# A minibinder for a putative lipoprotein from Clostridium baratii

The starting design is a 63-residue minibinder that sets its β-strands and their connecting loops against a helix and neighbouring strands of its target, a putative lipoprotein from Clostridium baratii. All structures and outcomes here come from computer prediction, and none has been measured in the laboratory.

Target sequence: MRKFLMVLSLALLFSFTGCSSDNAPIERNFITTNDLISTKDLNNLISDYLKEYVGSIAGDNAKVFESHKIIGTEVDDDTILAYITSAVDSYKAKNNKAYSSTGGEFTGIVYIQKDNEQYKVIKSDFPAESNACKALFPRKLLKELESISYDWLRKDVDNQAEEYFSKNNIIIVEN

Starting design: EFKKIRARAILTFPDGTERESQNLRIPVPAELDVTLGKEFVMDVLMSDGTYRLTVTPEEVLDV

This is the structural model for those sequences.
């Protein structure tokens, strides 16, 4: 781990390592996301949202697993824009077998606002087509998106499902 | 037997409110004749009522 090149500092200003001064990095007069919500709380909020996003379609009896990466964030007035990529799967168990149900890969923006002392997701935008997806991202974040191992996200979800079901001798069934 | 499609969907709650979900991977019966862009409807029975899922297929996926 080297200097302070963190995802939460990518409100465009903290990625500038070209600052030659011993003073604080040059900032574009933006409030950073970490000034508003901790990285841990932001990840939990996104995780809960993604699980509900799929779970409401999959139904009451579905178990949902997710894995995501926050590629960057911006603060626009009272709204946090979280740029993410993710994998989400759900399963329905019956007779000691778990069957794949609704899932998806969601790349785009999660919009977050503070409401009565709590941060809440108010909407999301996850286009299916590549050009629409690229149009959502600030140009600098597209390079970071390309660096994300999508296979890792999918494997992480698969491992979560396997761990969960194996505790009860439930076998995940393909097809 | 099931196959998978990529779709967007609108979930209609029992009170009539709606929520859209994009870019979903949804299991459908293997024999279902899927026409891209032509929506179809499923009733979803939940503990608090019947939800309506309006599915617009965007791609048929390999198994």
């Amino acid at each position: 781990m080297r200097k302070f090149l963190m995802v939460l500092s990518l409100a465009l200003l903290f990625s500038f390592t070209g600052c030659s001064s011993d003073n604080a990095p040059i900032e574009r007069n933006f409030i950073t996301t970490n000034d508003l919500i901790s990285t841990k709380d932001l990840n939990n909020l996104i995780s809960d949202y993604l699980k509900e996003y799929v779970g409401s379609i999959a139904g009451d009896n579905a178990k949902v697993f997710e894995s995501h990466k926050i590629i960057g964030t911006e603060v626009d007035d009272d709204t946090i824009l979280a740029y993410i990529t993710s994998a989400v799967d759900s399963y329905k168990a019956k007779n000691n077998k778990a069957y794949s149900s609704t899932g998806g890969e969601f790349t785009g923006i999660v919009y977050i606002q503070k409401d009565n002392e709590q941060y809440k997701v108010i909407k999301s935008d996850f286009p299916a087509e590549s050009n629409a997806c690229k149009a959502l991202f600030p140009r600098k974040l597209l390079k970071e998106l390309e660096s994300i191992s999508y296979d890792w996200l999918r494997k992480d979800v698969d491992n979560q499902a396997e761990e969960y079901f194996s505790k009860n001798n439930i076998i995940i069934v393909e097809n | 037997e099931f196959k998978k499609i990529r779709a967007r969907a609108i979930l209609t709650f029992p009170d009539g409110t709606e929520r859209e979900s994009q870019n979903l991977r949804i299991p459908v019966p293997a024999e279902l004749d899927v026409t891209l862009g032509k929506e179809f409807v499923m009733d979803v029975l939940m503990s608090d009522g019947t939800y309506r899922l309006t599915v617009t297929p965007e791609e048929v996926l390999d198994v």

The binder's R19, S21, L11, L24 and L53 meet the target helix that carries E52, Y53, S56 and I57. In the loop after strand 2, Q22 and N23 reach the target's F126, F106 and A128. On strand 3, R25 pairs its backbone with target G103 and forms a salt bridge with target D89, while the binder's M46 and S47 lie by target D60.

Each round edits the working design, the best binder so far, and is judged against it.

## Strand 2 and the adjoining loop

What happens when R19H on strand 2 is combined with Q22L in the loop? Predicted binding is sharply reduced, and the binder can no longer be placed reliably. R19 had a salt bridge with target E52 and a hydrogen bond to S56, while Q22 hydrogen-bonded to the target's Y53 and the F126 backbone. Histidine is shorter than arginine and mostly neutral, and leucine's side chain cannot hydrogen-bond, so either edit could be responsible.

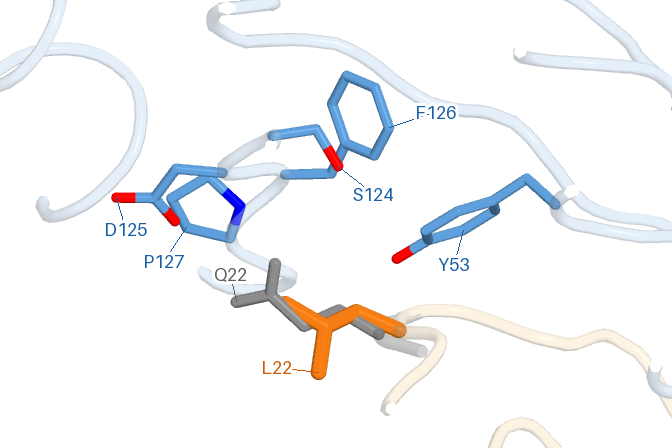
Q22L is overlaid on the earlier pose near target Y53, D125 and F126, with the old side chain gray, the new one orange and target residues blue. Only one of the repeated predictions is pictured each time, with dashes for its possible hydrogen bonds; only those that persist from model to model count as bonds in the text.

How does the binder fare with R19Q and E20M, both on strand 2? It is expected to be a much weaker binder, again with no trustworthy placement. E20 only grazed target Y53, so suspicion falls on position 19, where glutamine cannot offer a positive charge to target E52. The paired edits leave this unproven.

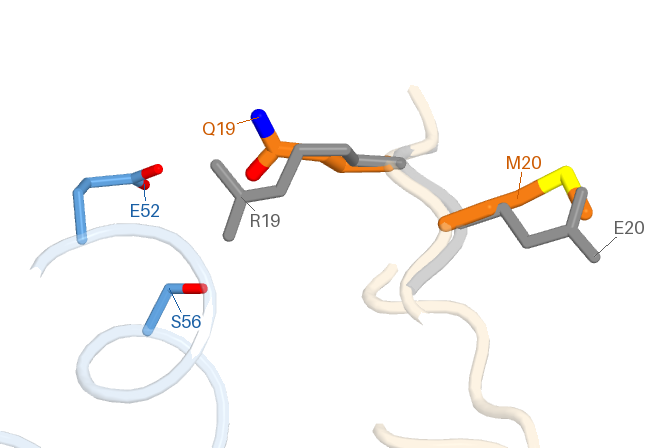
R19Q and E20M are overlaid on the earlier pose beside target E52 and S56.

Does S21L, further along the same strand, make a difference? It is predicted to strengthen binding, and it joins the working design. Leucine rests against target Y53 as serine did, and the binder's L24 now reaches that tyrosine too. A larger nonpolar side chain probably covers the aromatic ring better than a small hydroxyl-bearing one.

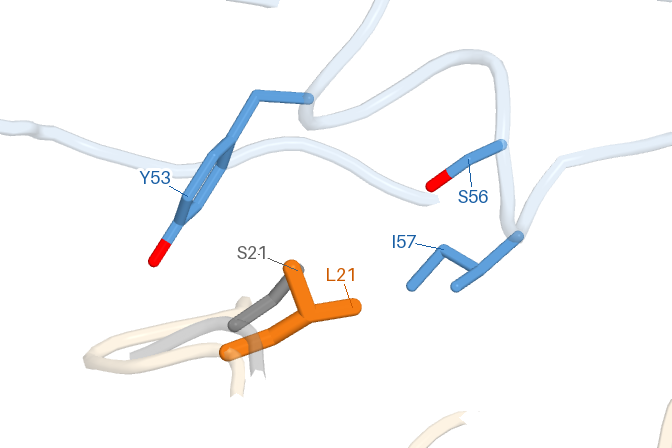
S21L is shown with target Y53, S56 and I57.

What about R19T together with Q22M? Computed binding goes down steeply. Threonine loses arginine's links to target E52 and S56 and finds no lasting replacement. Methionine keeps the backbone hydrogen bond to target Y53 and still lies against F126, but it lacks the hydrogen bonds that Q22 makes in the working design to target D125 and the F126 backbone. Both losses plausibly contribute.

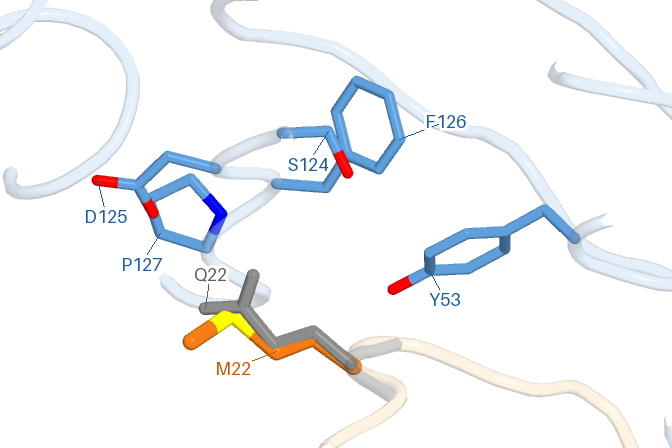
Q22M is shown among target Y53, D125 and F126.

## The face and edges of the sheet

What does L24A do on strand 3? This single edit is predicted to weaken binding greatly, leaving the binder's position uncertain. L24 nestles among the target's Y53, I57 and F106. Alanine's lone methyl group would leave much of that hydrophobic space empty.

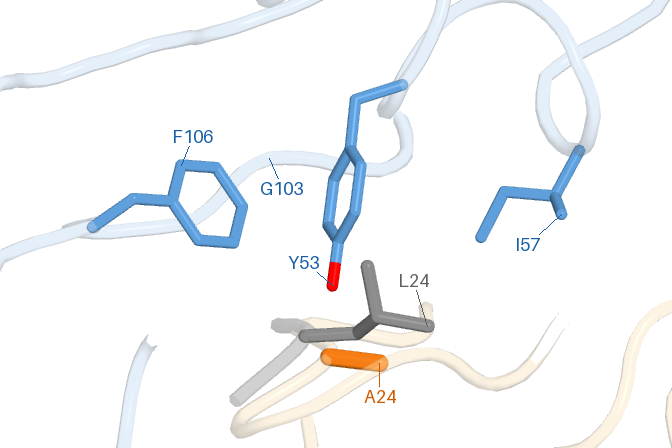
L24A is overlaid on the earlier pose among target Y53, I57 and F106.

Is anything altered by L45M on strand 4? Predicted binding is essentially unchanged, and the edit is not kept. Both side chains merely brush the target's G59 and D60, so exchanging one nonpolar group for another probably has little to act on.

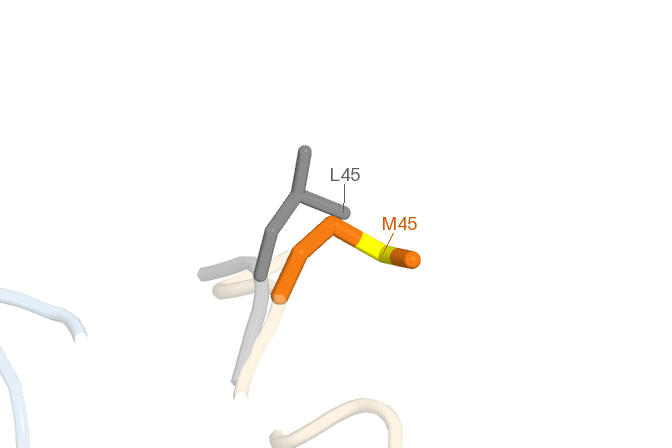
L45M is shown with no target residue near enough to draw.

Where do L11V on strand 1 and Q22E in the loop lead? The result is expected to be a far weaker binder, with no dependable placement. L11 leaned on the target's S56 and I57, which the shorter valine may struggle to reach. Glutamate has glutamine's shape but cannot donate a side-chain hydrogen bond, and it would bring negative charge near target D125. The two effects cannot be separated here.

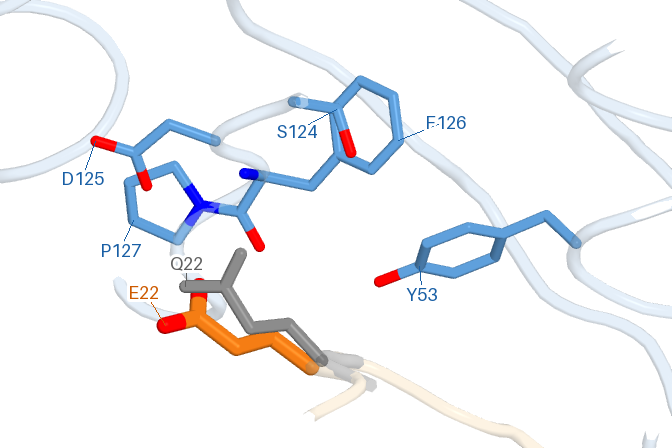
Q22E is overlaid on the earlier pose near target Y53, D125 and F126.

And if strand 3 takes L24Q? Computed binding falls a long way, and the arrangement of the complex becomes uncertain. Glutamine restores much of the bulk that alanine lacked, but it would put a polar amide among target Y53, I57 and F106. Together, the two substitutions suggest that this position needs both size and nonpolar character.

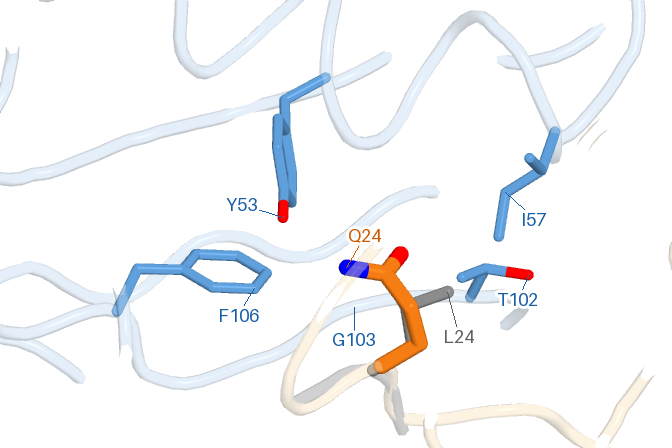
L24Q is overlaid on the earlier pose among target Y53, I57 and F106.

What follows from F2A, at the start of strand 1? Predicted binding stays about level, so F2 remains. The ring had only a glancing contact with target N175, and alanine has no lasting one. Unlike L24, this large hydrophobic residue seems to contribute little at the interface.

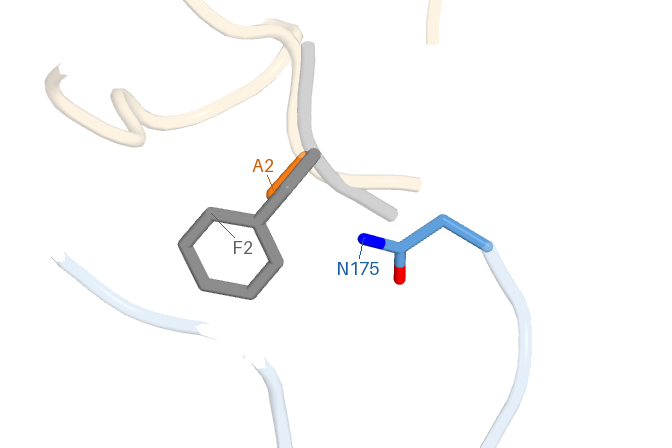
F2A is shown near target N175.

How do Q22H in the loop and V44Y on strand 4 play out? They are predicted to weaken binding severely. Histidine only skims the target's Y53, F106 and F126, without glutamine's hydrogen bonds, and tyrosine hardly meets target I57, where valine sat snugly. The binder's L11, L24 and M46 also lose contact with target S56, Y53 and G59, respectively. New links from K4 to the target's S101 backbone and from R25 to its E105 do not compensate. One or both rings may be shifting the binder out of its close fit.

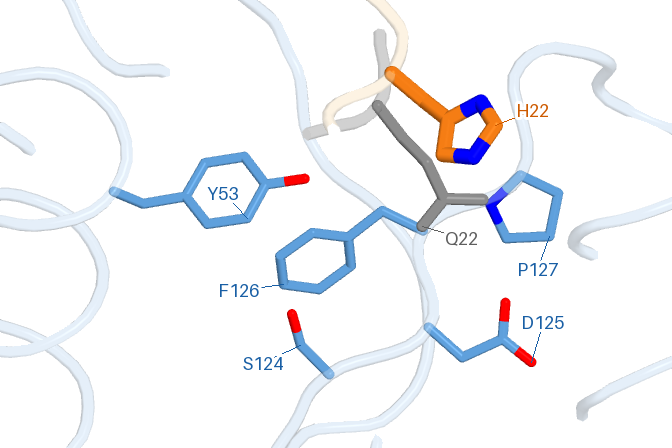
Q22H is shown among target Y53, D125 and F126.

What is the effect of R25M on strand 3? Computed binding holds roughly steady, and arginine stays. Methionine keeps the backbone pairing with target G103 and still lies over G103 and G104. The salt bridge to target D89 disappears, but so does the closeness of a like charge to target R154, and the binder's K4 gains a hydrogen bond to the target's S101 backbone. These changes may cancel, suggesting that backbone pairing and a long side chain matter more here than charge.

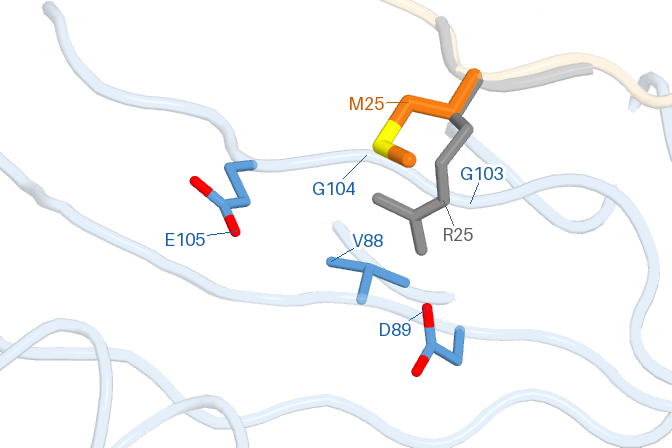
R25M is shown with target D89, G103, G104 and E105.

How is L53F on the binder's strand 5 received? Predicted binding is reduced. Phenylalanine keeps leucine's contact with target I57 and adds S56, but the binder's L11 loses both of those partners, and its S47 loses the backbone hydrogen bond to target D60. The bulkier ring appears to gain its contact at the expense of its neighbours.

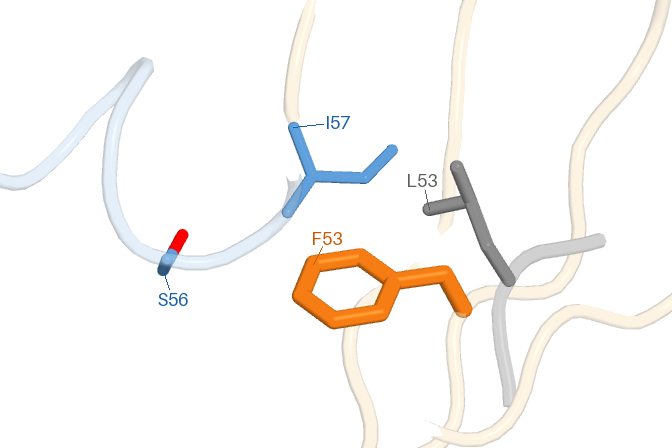
L53F is shown against target S56 and I57.

## The loop and the strands beyond it

What comes of N23S in the loop? The variant is expected to be a stronger binder and becomes the working design. Asparagine hydrogen-bonded to the backbone of target E105. Serine instead bonds to the backbones of target F126 and A128, while keeping contact with F106 and A128. The binder's R25 also gains a salt bridge with target E105. The shorter polar side chain seems better matched to the backbone groups of this target loop.

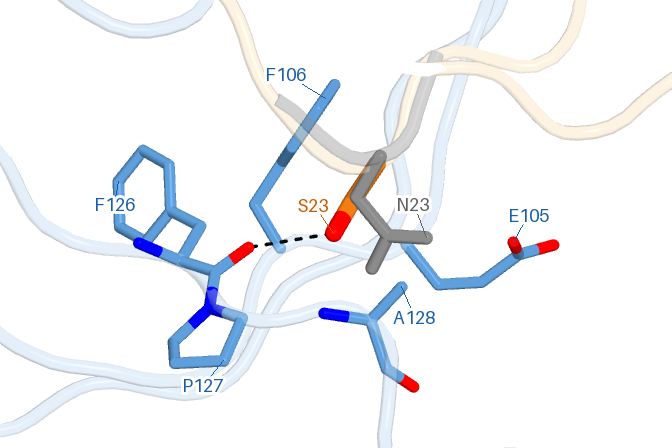
N23S is shown with target E105, F106, F126 and A128.

What do L53M and E58K, both on strand 5, bring? Computed binding goes down markedly. Methionine still meets target I57, while lysine loses glutamate's faint contact with target A128. Elsewhere, the binder's L21 gains contact with target I57, and its Q22 loses the hydrogen bond to target D125. These modest shifts do not readily explain so large a drop, and neither edit can be singled out.

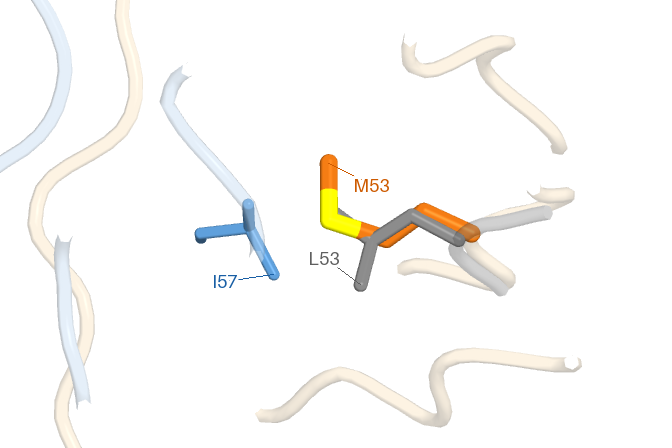
L53M is shown beside target I57.

How does R25T on strand 3 work with V44L on strand 4? The pair is predicted to weaken binding drastically, and no reliable placement emerges. By now R25 has salt bridges with the target's D89 and E105 and a hydrogen bond to its V88 backbone. Methionine was tolerated earlier, so lost charge may not be the whole story. Threonine may be too short to cover target G103 and G104, or leucine may crowd target I57 where valine fitted.

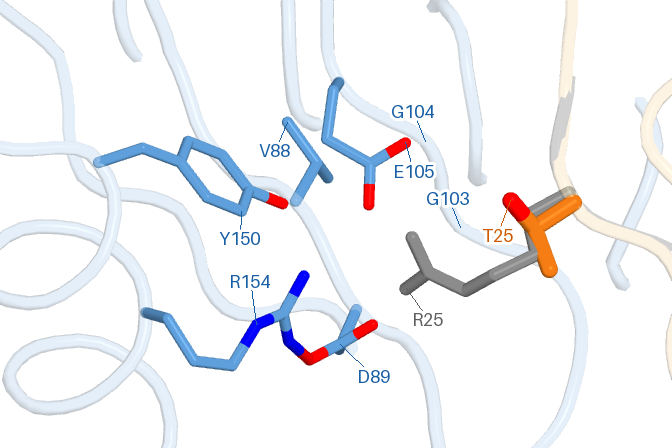
R25T is overlaid on the earlier pose near target V88, D89, G103, G104 and E105.

## The flanks of the interface

What happens with M46K on strand 4 and Y51R on strand 5? Predicted binding is improved, and both are carried forward. Methionine simply lay against the target's G59 and D60, whereas lysine forms a salt bridge with D60 and hydrogen-bonds to the backbones of G55 and A58. Tyrosine scarcely reached target S56, whereas arginine bonds to its backbone. Exposed carbonyls at the end of a helix, with an aspartate nearby, generally suit positive side chains. That may explain the gain, though the share due to each edit is unknown.

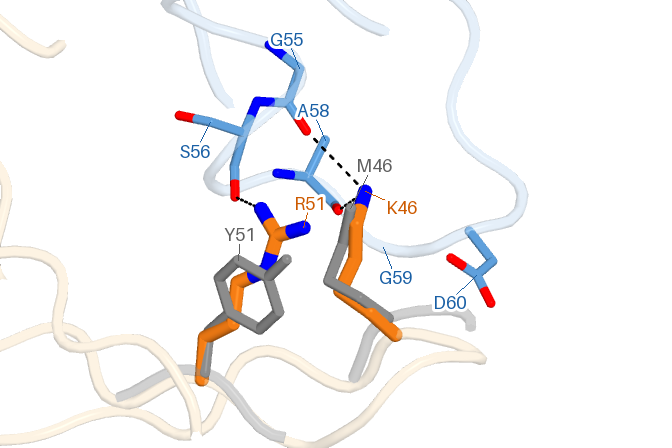
M46K and Y51R are shown with target G55, S56, A58, G59 and D60.

Do E20L on strand 2 and E58D on strand 5 change the picture? Predicted binding is about the same, and neither is adopted. Old and new residues alike only graze the target, position 20 at Y53 and position 58 at A128. The binder's P27 gains contact with target T102 while its S23 stops resting against target A128, apparently an even trade.

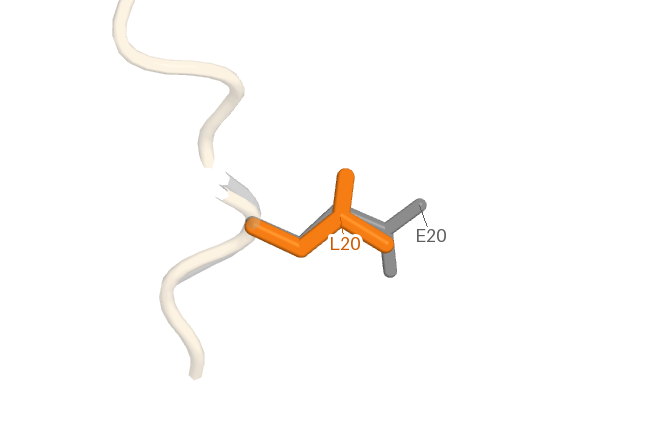
E20L is shown with no target residue close enough to appear.

What does S47D do in the loop after strand 4? Computed binding scarcely moves, so serine stays. The backbone hydrogen bond to target D60 survives, as it does not require a particular side chain. Aspartate adds contact with D60 but also brings two negative charges together, and these effects may offset each other.

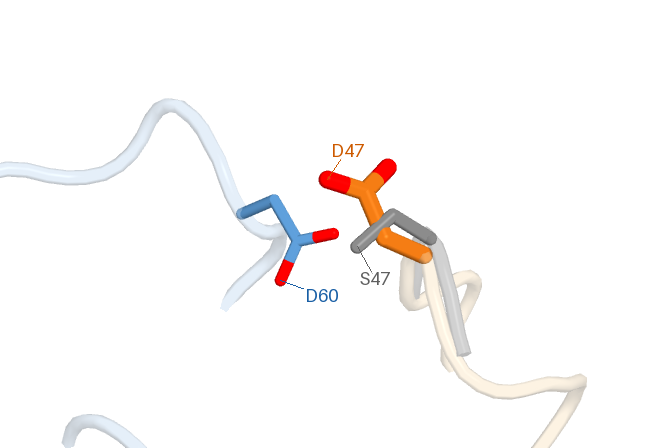
S47D is shown beside target D60.

## The interface as a whole

The best design carries S21L, N23S, M46K and Y51R. It is expected to be a far stronger binder than the starting design, and its interface is predicted with confidence.

Final design: EFKKIRARAILTFPDGTERELQSLRIPVPAELDVTLGKEFVMDVLKSDGTRRLTVTPEEVLDV

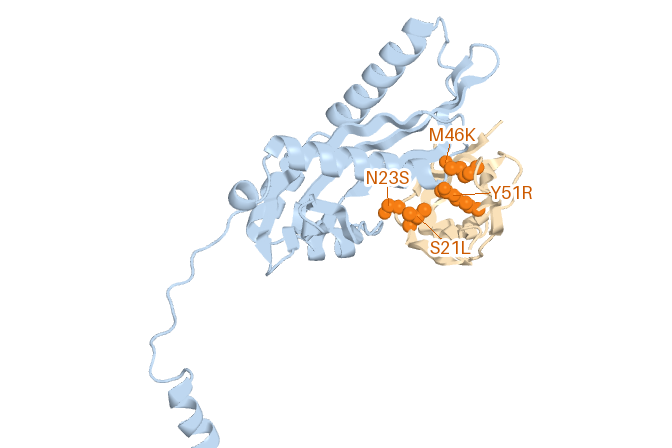
The final complex is shown with the target pale blue, the binder pale orange and the side chains that differ from the start as orange spheres.

The predictions favor a closely fitted nonpolar centre over the target's Y53, I57 and F106. Leucine suits binder positions 21 and 24, supported by L11, V44 and L53. Shrinking L24 or making it polar carries a heavy predicted cost, and an aromatic ring in place of L53 a more moderate one.

Around that centre, they favor polar groups with well-placed partners: a small serine at binder position 23 for the target's F126 and A128 backbones, and the positive pair K46 and R51 for the helix end near target D60. R19, facing target E52, and Q22, facing target D125 and F126, look best left intact. Every variant that replaces either is predicted to bind far more weakly, although neither is ever edited alone.

At binder position 25, the predictions favor backbone pairing with target G103 and accept either arginine or methionine. The edits tried at positions 2, 45 and 47 make little predicted difference. The main things to avoid are emptying or crowding the hydrophobic centre and removing the hydrogen-bond donors that surround it.